Nanobody substitutions against a Bacteroides fragilis TetR/AcrR family regulator

The target is a TetR/AcrR family transcriptional regulator from Bacteroides fragilis.

Target sequence: MDMEQVCDMAVALFRHQGIRATRMEDVRMSLDISKDVFYGAFPDKEALLWECIQSEIKREEEVIERLRLRMGSPLKFIIKLYSHSMRYFGSFHVSFFRDLRRYPRCHAELNRPYCNIEDEI

Starting nanobody, numbered sequentially along the chain: QVQLVESGGGSVQAGGSLRLSCAASGQSVESLLIGWFRQAPGKEREGVAALFSIVDKTYYADSVKGRFTVSLDNAKNTVYLQMNSLKPEDTALYYCAAAEYFSSRTLDRSAYDYWGQGTQVTVSA

Predicted starting complex, target first:
Amino acid sequence: MDMEQVCDMAVALFRHQGIRATRMEDVRMSLDISKDVFYGAFPDKEALLWECIQSEIKREEEVIERLRLRMGSPLKFIIKLYSHSMRYFGSFHVSFFRDLRRYPRCHAELNRPYCNIEDEI
Amino acid sequence: QVQLVESGGGSVQAGGSLRLSCAASGQSVESLLIGWFRQAPGKEREGVAALFSIVDKTYYADSVKGRFTVSLDNAKNTVYLQMNSLKPEDTALYYCAAAEYFSSRTLDRSAYDYWGQGTQVTVSA
């Protein structure tokens, strides 16, 4: 099972229609993955969401590091980071954040890369 | 909320081609699951093709693979069904359908909330 492919499909659906409207079976069947393999890795939707968030924050940490290295000052970095974060989170359907309230651990993890930056300042 | 209008139906000899159009209003076709269905007299409505642009995926019934192609035009908010190598068995009333939420059962009519009135395709031997 290709974990990156699973997360990409699931994130695309979460971004489009939120967490509640995204069925695990729609992700599994769209990628032609067996029930045993899929539900062995993801026993419930929170497990899938958690893995998707890990994949997303890995990519976000790379973006944040590139901004840090290319910006000449802390102020320019913070301004560009804020603009980036608004565009990123604004790409999600409004129901995504409403649904995310049901998953507080996942919600905190999604924000974690930005909390680390506050500690550096 | 979504309104769908099909056009492009007609009569053609076997081996010919037709292009059906489905003009949408109310929402962008880029954010919808769009399906094409057909119903021959005395038969149940069956899915023939679908498009979900968000994940860049198209779906086809085995009976039409290689002959039918689904595409879209964002500027016109329109989805097309190009039908080549038509057979008498393709004779049916063709419907465009849409859903706001993706379902992997893309050729199942139960996955769709909005329907057009249909356009007739007749293929003579």
């Amino acid at each position: 099972m290709d974990m990156e492919q699973v997360c990409d499909m699931a994130v695309a659906l979460f971004r489009h229609q939120g967490i509640r409207a995204t069925r695990m079976e729609d992700v599994r069947m769209s990628l032609d993955i067996s029930k045993d393999v899929f539900y062995g890795a993801f026993p419930d939707k929170e497990a899938l969401l958690w893995e998707c968030i890990q994949s997303e924050i890995k990519r976000e940490e790379e973006v944040i590091e590139r901004l840090r290295l290319r910006m000449g000052s802390p102020l320019k970095f913070i301004i560009k980071l804020y603009s980036h974060s608004m565009r990123y989170f604004g790409s999600f359907h409004v129901s995504f954040f409403r649904d995310l309230r049901r998953y507080p651990r996942c919600h905190a993890e999604l924000n974690r890369p930005y909390c680390n930056i506050e500690d550096e300042i | 909320q979504v309104q769908l209008v099909e056009s492009g139906g007609g009569s053609v000899q076997a081996g010919g081609s037709l292009r059906l159009s489905c003009a949408a209003s109310g929402q962008s076709v880029e954010s919808l699951l769009i399906g094409w269905f057909r119903q021959a007299p005395g038969k149940e409505r069956e899915g023939v093709a679908a498009l979900f642009s968000i994940v860049d995926k198209t779906y086809y019934a085995d009976s039409v693979k290689g002959r039918f192609t689904v595409s879209l035009d964002n500027a016109k908010n329109t989805v097309y069904l190009q039908m080549n190598s038509l057979k008498p068995e393709d004779t049916a009333l063709y419907y465009c359908a849409a859903a706001e939420y993706f379902s992997s059962r893309t050729l199942d009519r139960s996955a769709y909330d909005y329907w057009g009135q249909g356009t007739q395709v007749t293929v003579s031997a």

All structures and binding effects described here are computed, not measured.

Step 1. S31N+I54R, in CDR1 and CDR2, leaves predicted binding about the same. In the starting design, binder Ser31 makes a backbone hydrogen bond with target His16, and binder Ile54 rests against that histidine. The variant adopts a different pose, with Asn31 lacking a steady partner and Arg54 near the like-charged target Arg15 and Arg59. These contacts look less favorable and do not explain the even result. The starting design remains the incumbent.

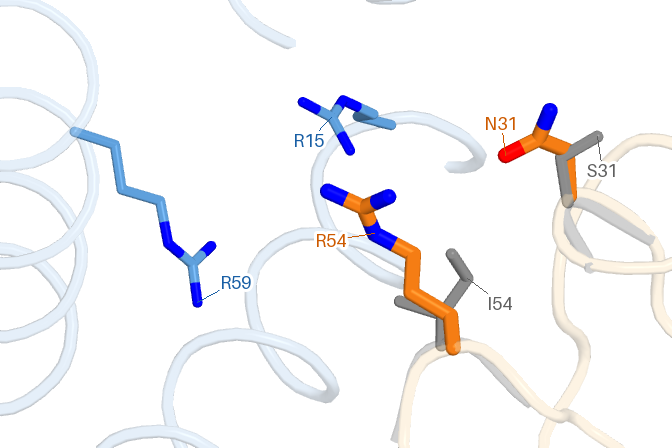
S31N+I54R near target Arg15 and Arg59, with the old binder overlaid on the new pose, old side chains in gray, new ones in orange and target residues in blue. Here and below, any dashes link polar atoms that lie close in one sampled model; only those that persist from model to model count as bonds in the text.

Step 2. F102A+S103T, in CDR3, comes out far behind in the prediction. The incumbent's Phe102 lies against target Leu13 and Asp26 and makes a backbone hydrogen bond with Gln17, while binder Ser103 only grazes Asp26. The variant cannot be placed reliably. Losing the ring plausibly removes important packing, although the branched threonine may also disturb the loop.

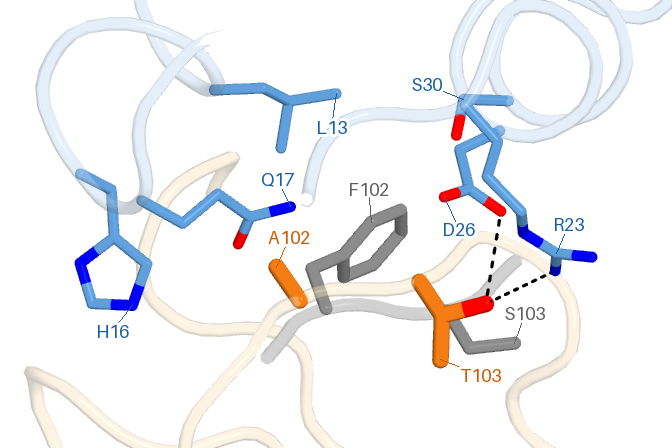
F102A+S103T with target Leu13, His16, Gln17, Arg23, Asp26 and Ser30.

Step 3. With F102Y+S103D, predicted binding is much weaker, and no dependable binding mode emerges. Tyrosine retains the ring that meets target Leu13, whereas aspartate puts a negative charge at a position close to target Asp26. Repulsion is a reasonable inference, but this pair does not separate the two substitutions.

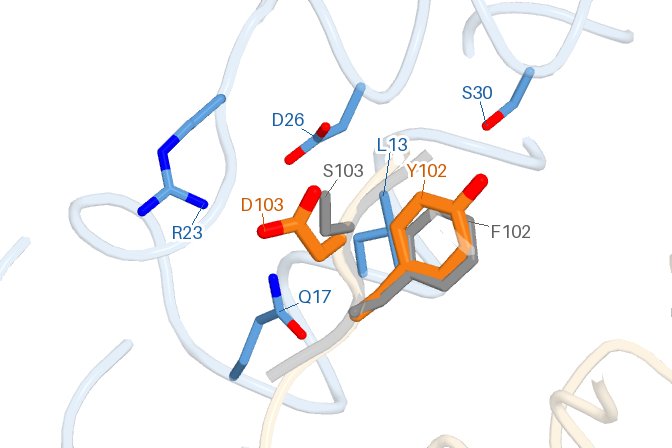
F102Y+S103D overlaid on the earlier pose, beside target Leu13, Gln17, Asp26 and Ser30.

Step 4. S31D+F102L is predicted to destabilize the complex severely. It alters both the CDR1 residue bonded to target His16 and the CDR3 ring that lies on target Leu13 and Asp26, leaving the binder's placement uncertain. Leucine is hydrophobic but may be a poor substitute for a flat aromatic face; the new charge at binder position 31 could also contribute.

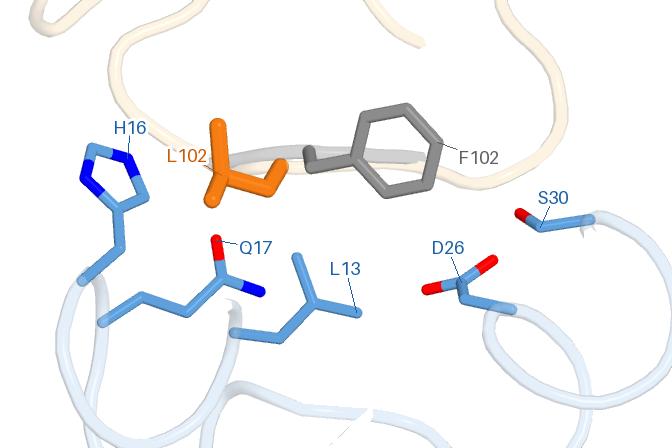
F102L overlaid on the earlier pose, with target Leu13, His16, Gln17 and Asp26.

Step 5. Predicted affinity decreases sharply with S104L alone. In the incumbent, CDR3 Ser104 sits against target Asp26 and hydrogen-bonds to it through both backbone and side chain. Leucine removes the hydroxyl and adds a branched hydrocarbon beside that acid. It may fail to make up for the lost bond with well-fitted packing, but no trustworthy pose is available to show this.

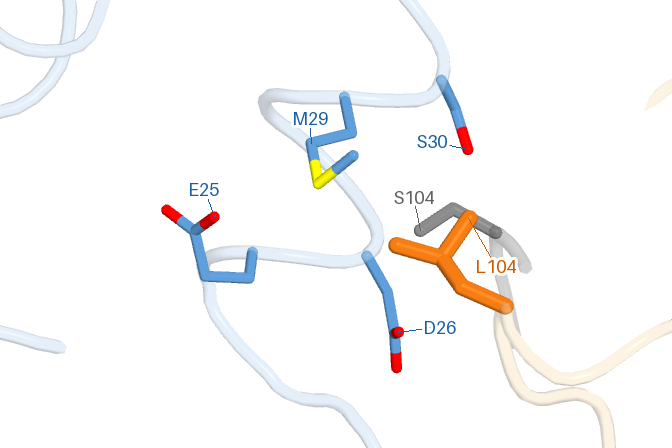
S104L with target Glu25, Asp26, Met29 and Ser30.

Step 6. I54T+S103G falls far behind the incumbent in the prediction, and its position on the target is unresolved. Threonine offers less hydrophobic surface to target His16 than binder Ile54 does. Glycine replaces a serine with little direct contact, but could make CDR3 more flexible. Either effect might account for the loss.

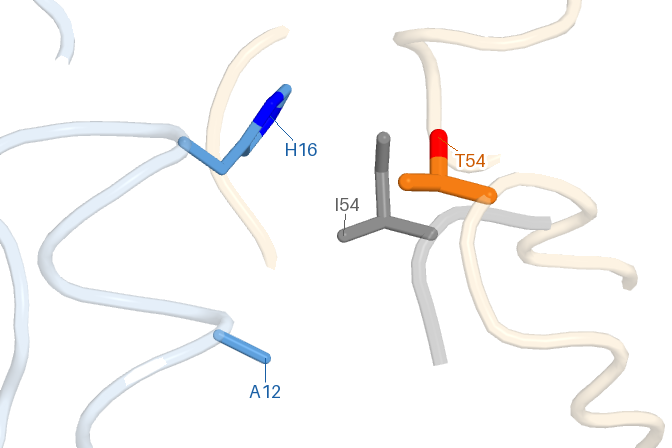
I54T overlaid on the earlier pose, next to target Ala12 and His16.

Step 7. Predicted affinity increases with S104W, which gives a new incumbent. Binder Trp104 loses the serine's side-chain hydrogen bond to target Asp26 but keeps the backbone bond, and its packing extends across target Glu25, Asp26 and Met29. The broad indole probably compensates by covering more of this helix. Given the result with leucine, hydrophobicity alone is insufficient, and shape appears to matter.

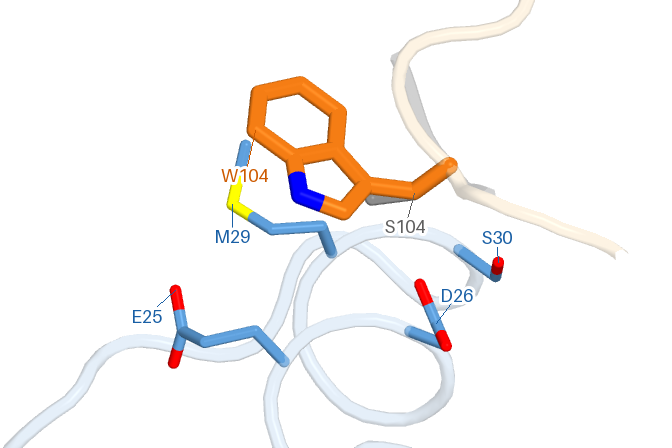
S104W with target Glu25, Asp26, Met29 and Ser30.

Step 8. V55E, in CDR2, weakens predicted binding. Binder Val55 contacts target Met9; glutamate keeps that contact and also reaches target Ala12. Both partners are nonpolar, so the likely cost is partial burial of a carboxylate with nothing to balance its charge. Touching more of the target need not help when the chemistry is mismatched.

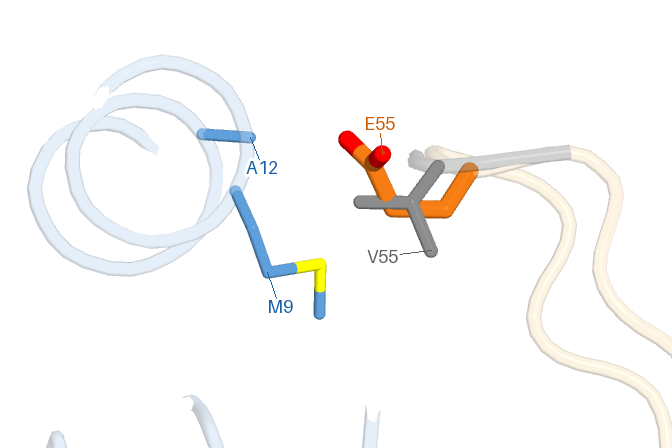
V55E beside target Met9 and Ala12.

Step 9. For F52L+I54V, predicted binding is much weaker. The incumbent's CDR2 Phe52 spans target Leu13 and His16, whereas Leu52 loses the histidine and only brushes Leu13. Binder Val54 still meets His16, as isoleucine does. The contacts therefore point to loss of the aromatic ring as the main cost, although F52L is not tested alone.

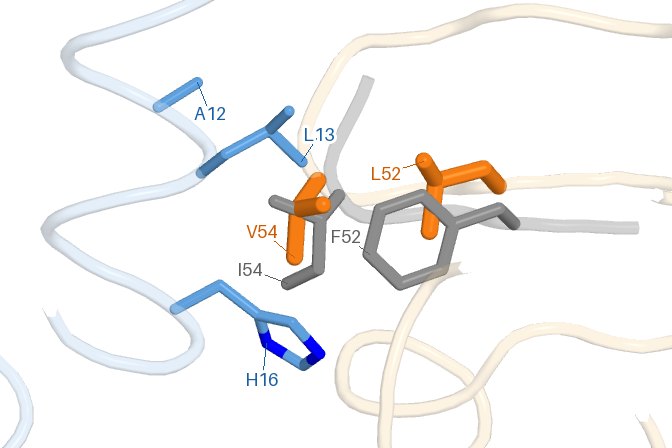
F52L+I54V with target Ala12, Leu13 and His16.

Step 10. Y101W+S103F is predicted to destabilize the complex greatly. In the incumbent, CDR3 Tyr101 lies against target Gln17 and Ala21, and binder Ser103 is at the margin of target Asp26. Enlarging both leaves no credible bound arrangement. Crowding or an altered loop shape is plausible, and either substitution could be responsible.

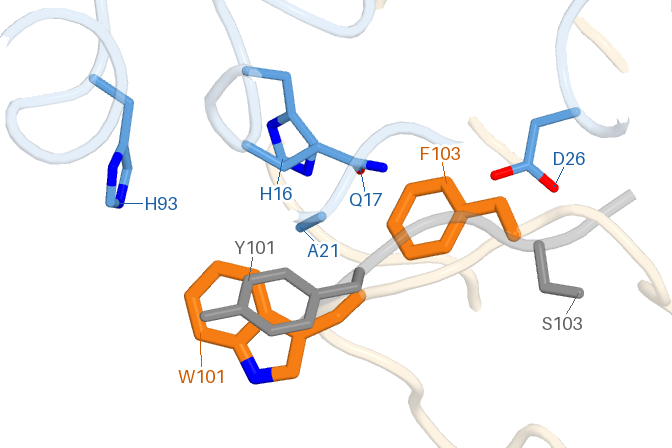
Y101W+S103F overlaid on the earlier pose, with target His16, Gln17, Ala21, Asp26 and His93.

Step 11. F102Y+T106A comes out ahead in the prediction and joins Trp104 in the incumbent. Binder Tyr102 preserves the ring contacts with target Leu13 and Asp26 and the backbone bond with Gln17, and adds a hydrogen bond to target Ser30. CDR3 position 106 has no persistent contact as either threonine or alanine. The new bond may explain the gain, but an indirect effect of Ala106 cannot be excluded. Tolerance of tyrosine here also casts suspicion on S103D in step 3, albeit in a different background.

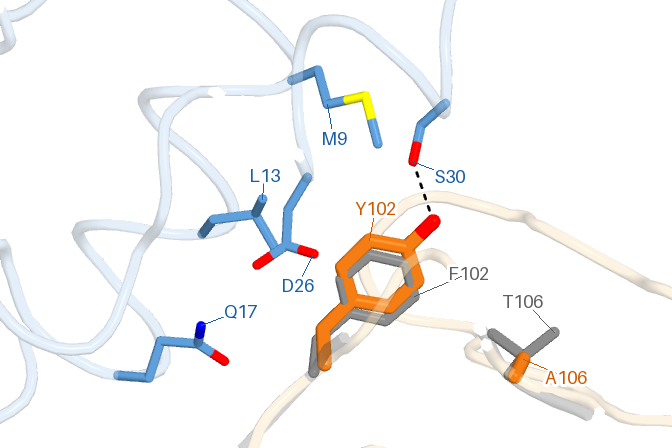
F102Y+T106A with target Met9, Leu13, Gln17, Asp26 and Ser30.

Step 12. I54V+Y102F leaves predicted affinity essentially unchanged, and the incumbent stays. Binder Ile54 now touches target Ala12 and His16, and valine keeps only the latter. Binder Phe102 gives up the bond to target Ser30 but gains contact with target Met9. These changes may offset one another, and the hydroxyl appears dispensable. That Val54 is tolerated supports F52L as the damaging substitution in step 9.

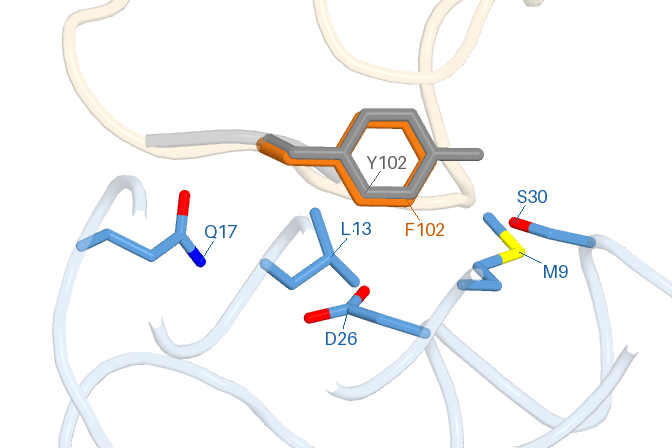
Y102F with target Met9, Leu13, Gln17, Asp26 and Ser30.

Step 13. With Y101F, predicted affinity decreases. Both binder rings lie against target Gln17 and Ala21, so the contacts do not explain the difference. The single substitution isolates the tyrosine hydroxyl as useful in the prediction, even though no hydrogen bond from it to the target is identified.

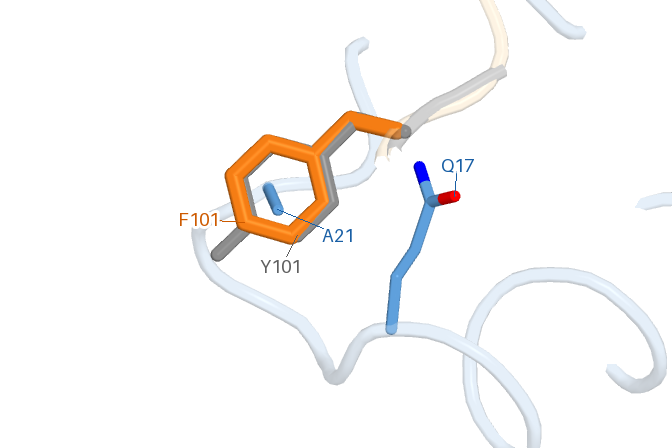
Y101F beside target Gln17 and Ala21.

Step 14. F52P+Y102P makes predicted binding far weaker, with no well-defined complex. The pair removes both binder rings that meet target Leu13, along with the hydroxyl bonded to target Ser30. Proline also restricts the backbone and lacks an amide hydrogen, so it could distort both loops and disrupt the backbone bond with target Gln17.

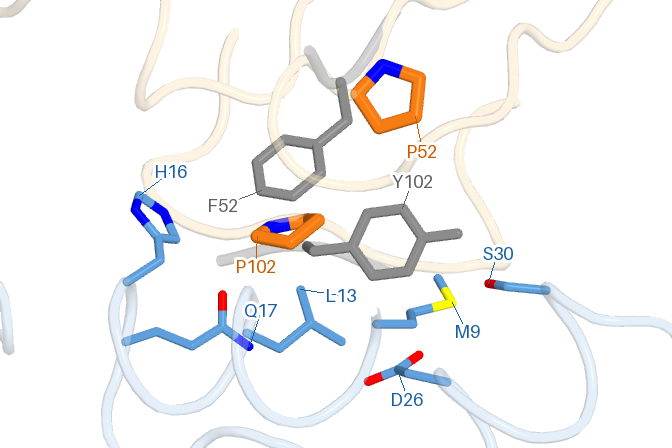
F52P+Y102P overlaid on the earlier pose, with target Leu13, His16, Gln17, Asp26 and Ser30.

Step 15. E30S+W104A is predicted to stabilize the complex, and both substitutions are carried forward. Binder position 30, in CDR1, has no lasting target contact before or after. Binder Ala104 loses target Glu25 but still touches Asp26 and Met29 and retains the backbone bond to Asp26. Meanwhile, binder Tyr102 gains packing against target Ser30, and binder Arg105 against target Met29. The small side chain may let CDR3 settle closer, a different fit from the broad coverage of tryptophan; leucine perhaps achieves neither. Removing the charge of binder Glu30 may also contribute.

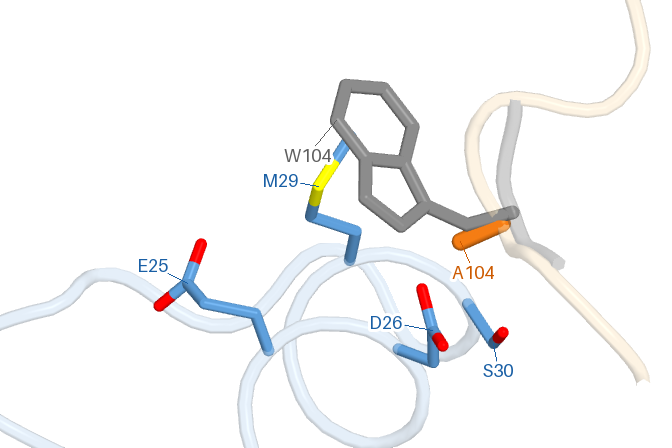
W104A with target Glu25, Asp26, Met29 and Ser30.

Step 16. Predicted affinity decreases steeply with F52G+Y102K, and the binder has no reliable orientation. Glycine removes the side chain that covers target Leu13 and His16. Lysine replaces the ring lying across target Leu13, Asp26 and Ser30 with a flexible, charged chain. Any attraction to Asp26 is apparently too little to replace the aromatic packing.

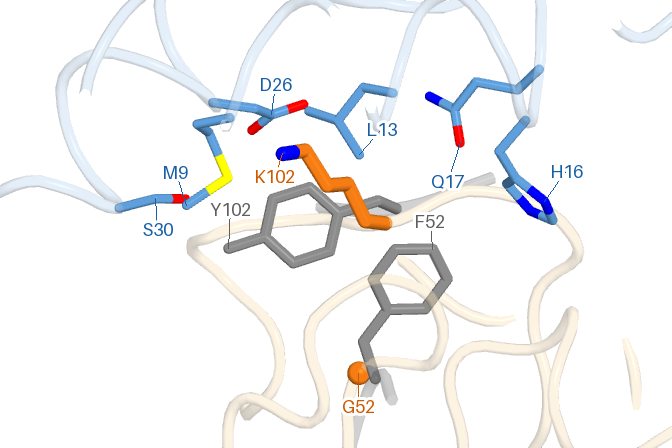
F52G+Y102K overlaid on the earlier pose, with target Leu13, His16, Gln17, Asp26 and Ser30.

Step 17. V55Q+K57I comes out far behind in the prediction. In the incumbent, Val55 contacts target Met9 and Leu13. Its CDR2 neighbor Lys57, which lies on Met9 in the starting design, now rests against target Ser30 and hydrogen-bonds to its backbone. Glutamine brings a polar amide to a nonpolar patch, and isoleucine cannot supply the lysine's side-chain bond. Both are plausible costs, but the variant's pose is too uncertain to distinguish them.

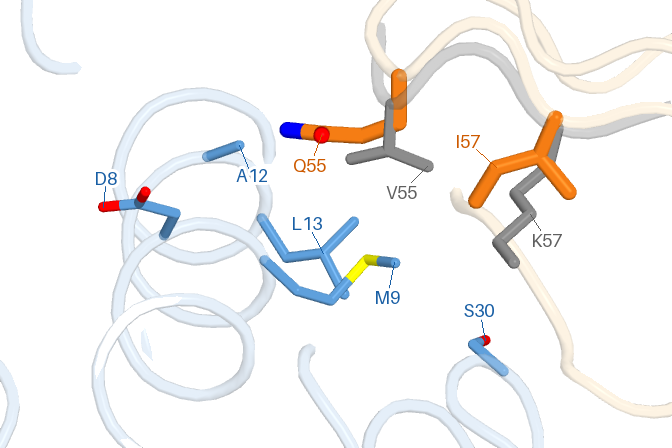
V55Q+K57I overlaid on the earlier pose, with target Asp8, Met9, Ala12, Leu13 and Ser30.

The best design is the incumbent from step 15, which differs from the start by E30S+F102Y+S104A+T106A. Its predicted binding is much stronger than that of the starting nanobody, and its interface is modelled with moderate confidence.

Final sequence: QVQLVESGGGSVQAGGSLRLSCAASGQSVSSLLIGWFRQAPGKEREGVAALFSIVDKTYYADSVKGRFTVSLDNAKNTVYLQMNSLKPEDTALYYCAAAEYYSARALDRSAYDYWGQGTQVTVSA

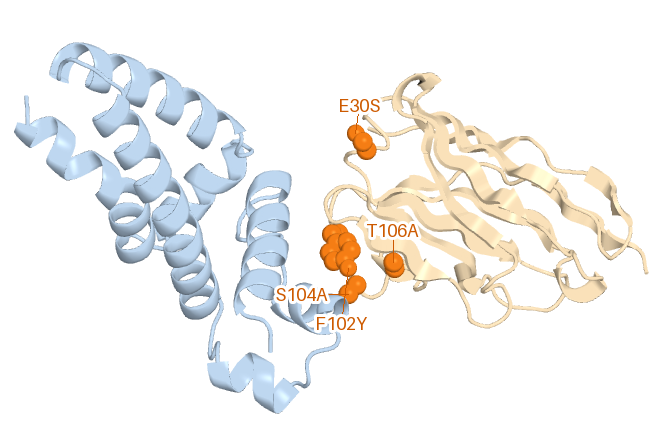
The whole final complex, with the target in pale blue, the binder in pale orange and side chains that differ from the start as orange spheres.

The predictions favor a binder that covers target Leu13 with two aromatic residues: Phe52, which also meets target His16, and tyrosine or phenylalanine at 102, which reaches target Asp26 and makes a backbone bond with Gln17. At binder position 101, against target Gln17 and Ala21, tyrosine is preferred to phenylalanine. Isoleucine or valine at 54 suits target His16, and valine at 55 suits the nonpolar target Met9 and Leu13. Binder Ser31 and Lys57 supply hydrogen bonds to target His16 and Ser30, respectively. At binder position 104, the favored residues keep the backbone bond to target Asp26 while reaching Met29: tryptophan does so, as does alanine in the best design, where binder Arg105 also contacts Met29.

The predictions disfavor glutamate at binder position 55 and leucine at 104. Every variant that loses the ring at 52 or 102, or replaces Ser103 or Lys57, also falls far behind. Those substitutions all come in pairs, so their individual costs are uncertain, but the cautious choice is to keep both rings, the serine and the lysine.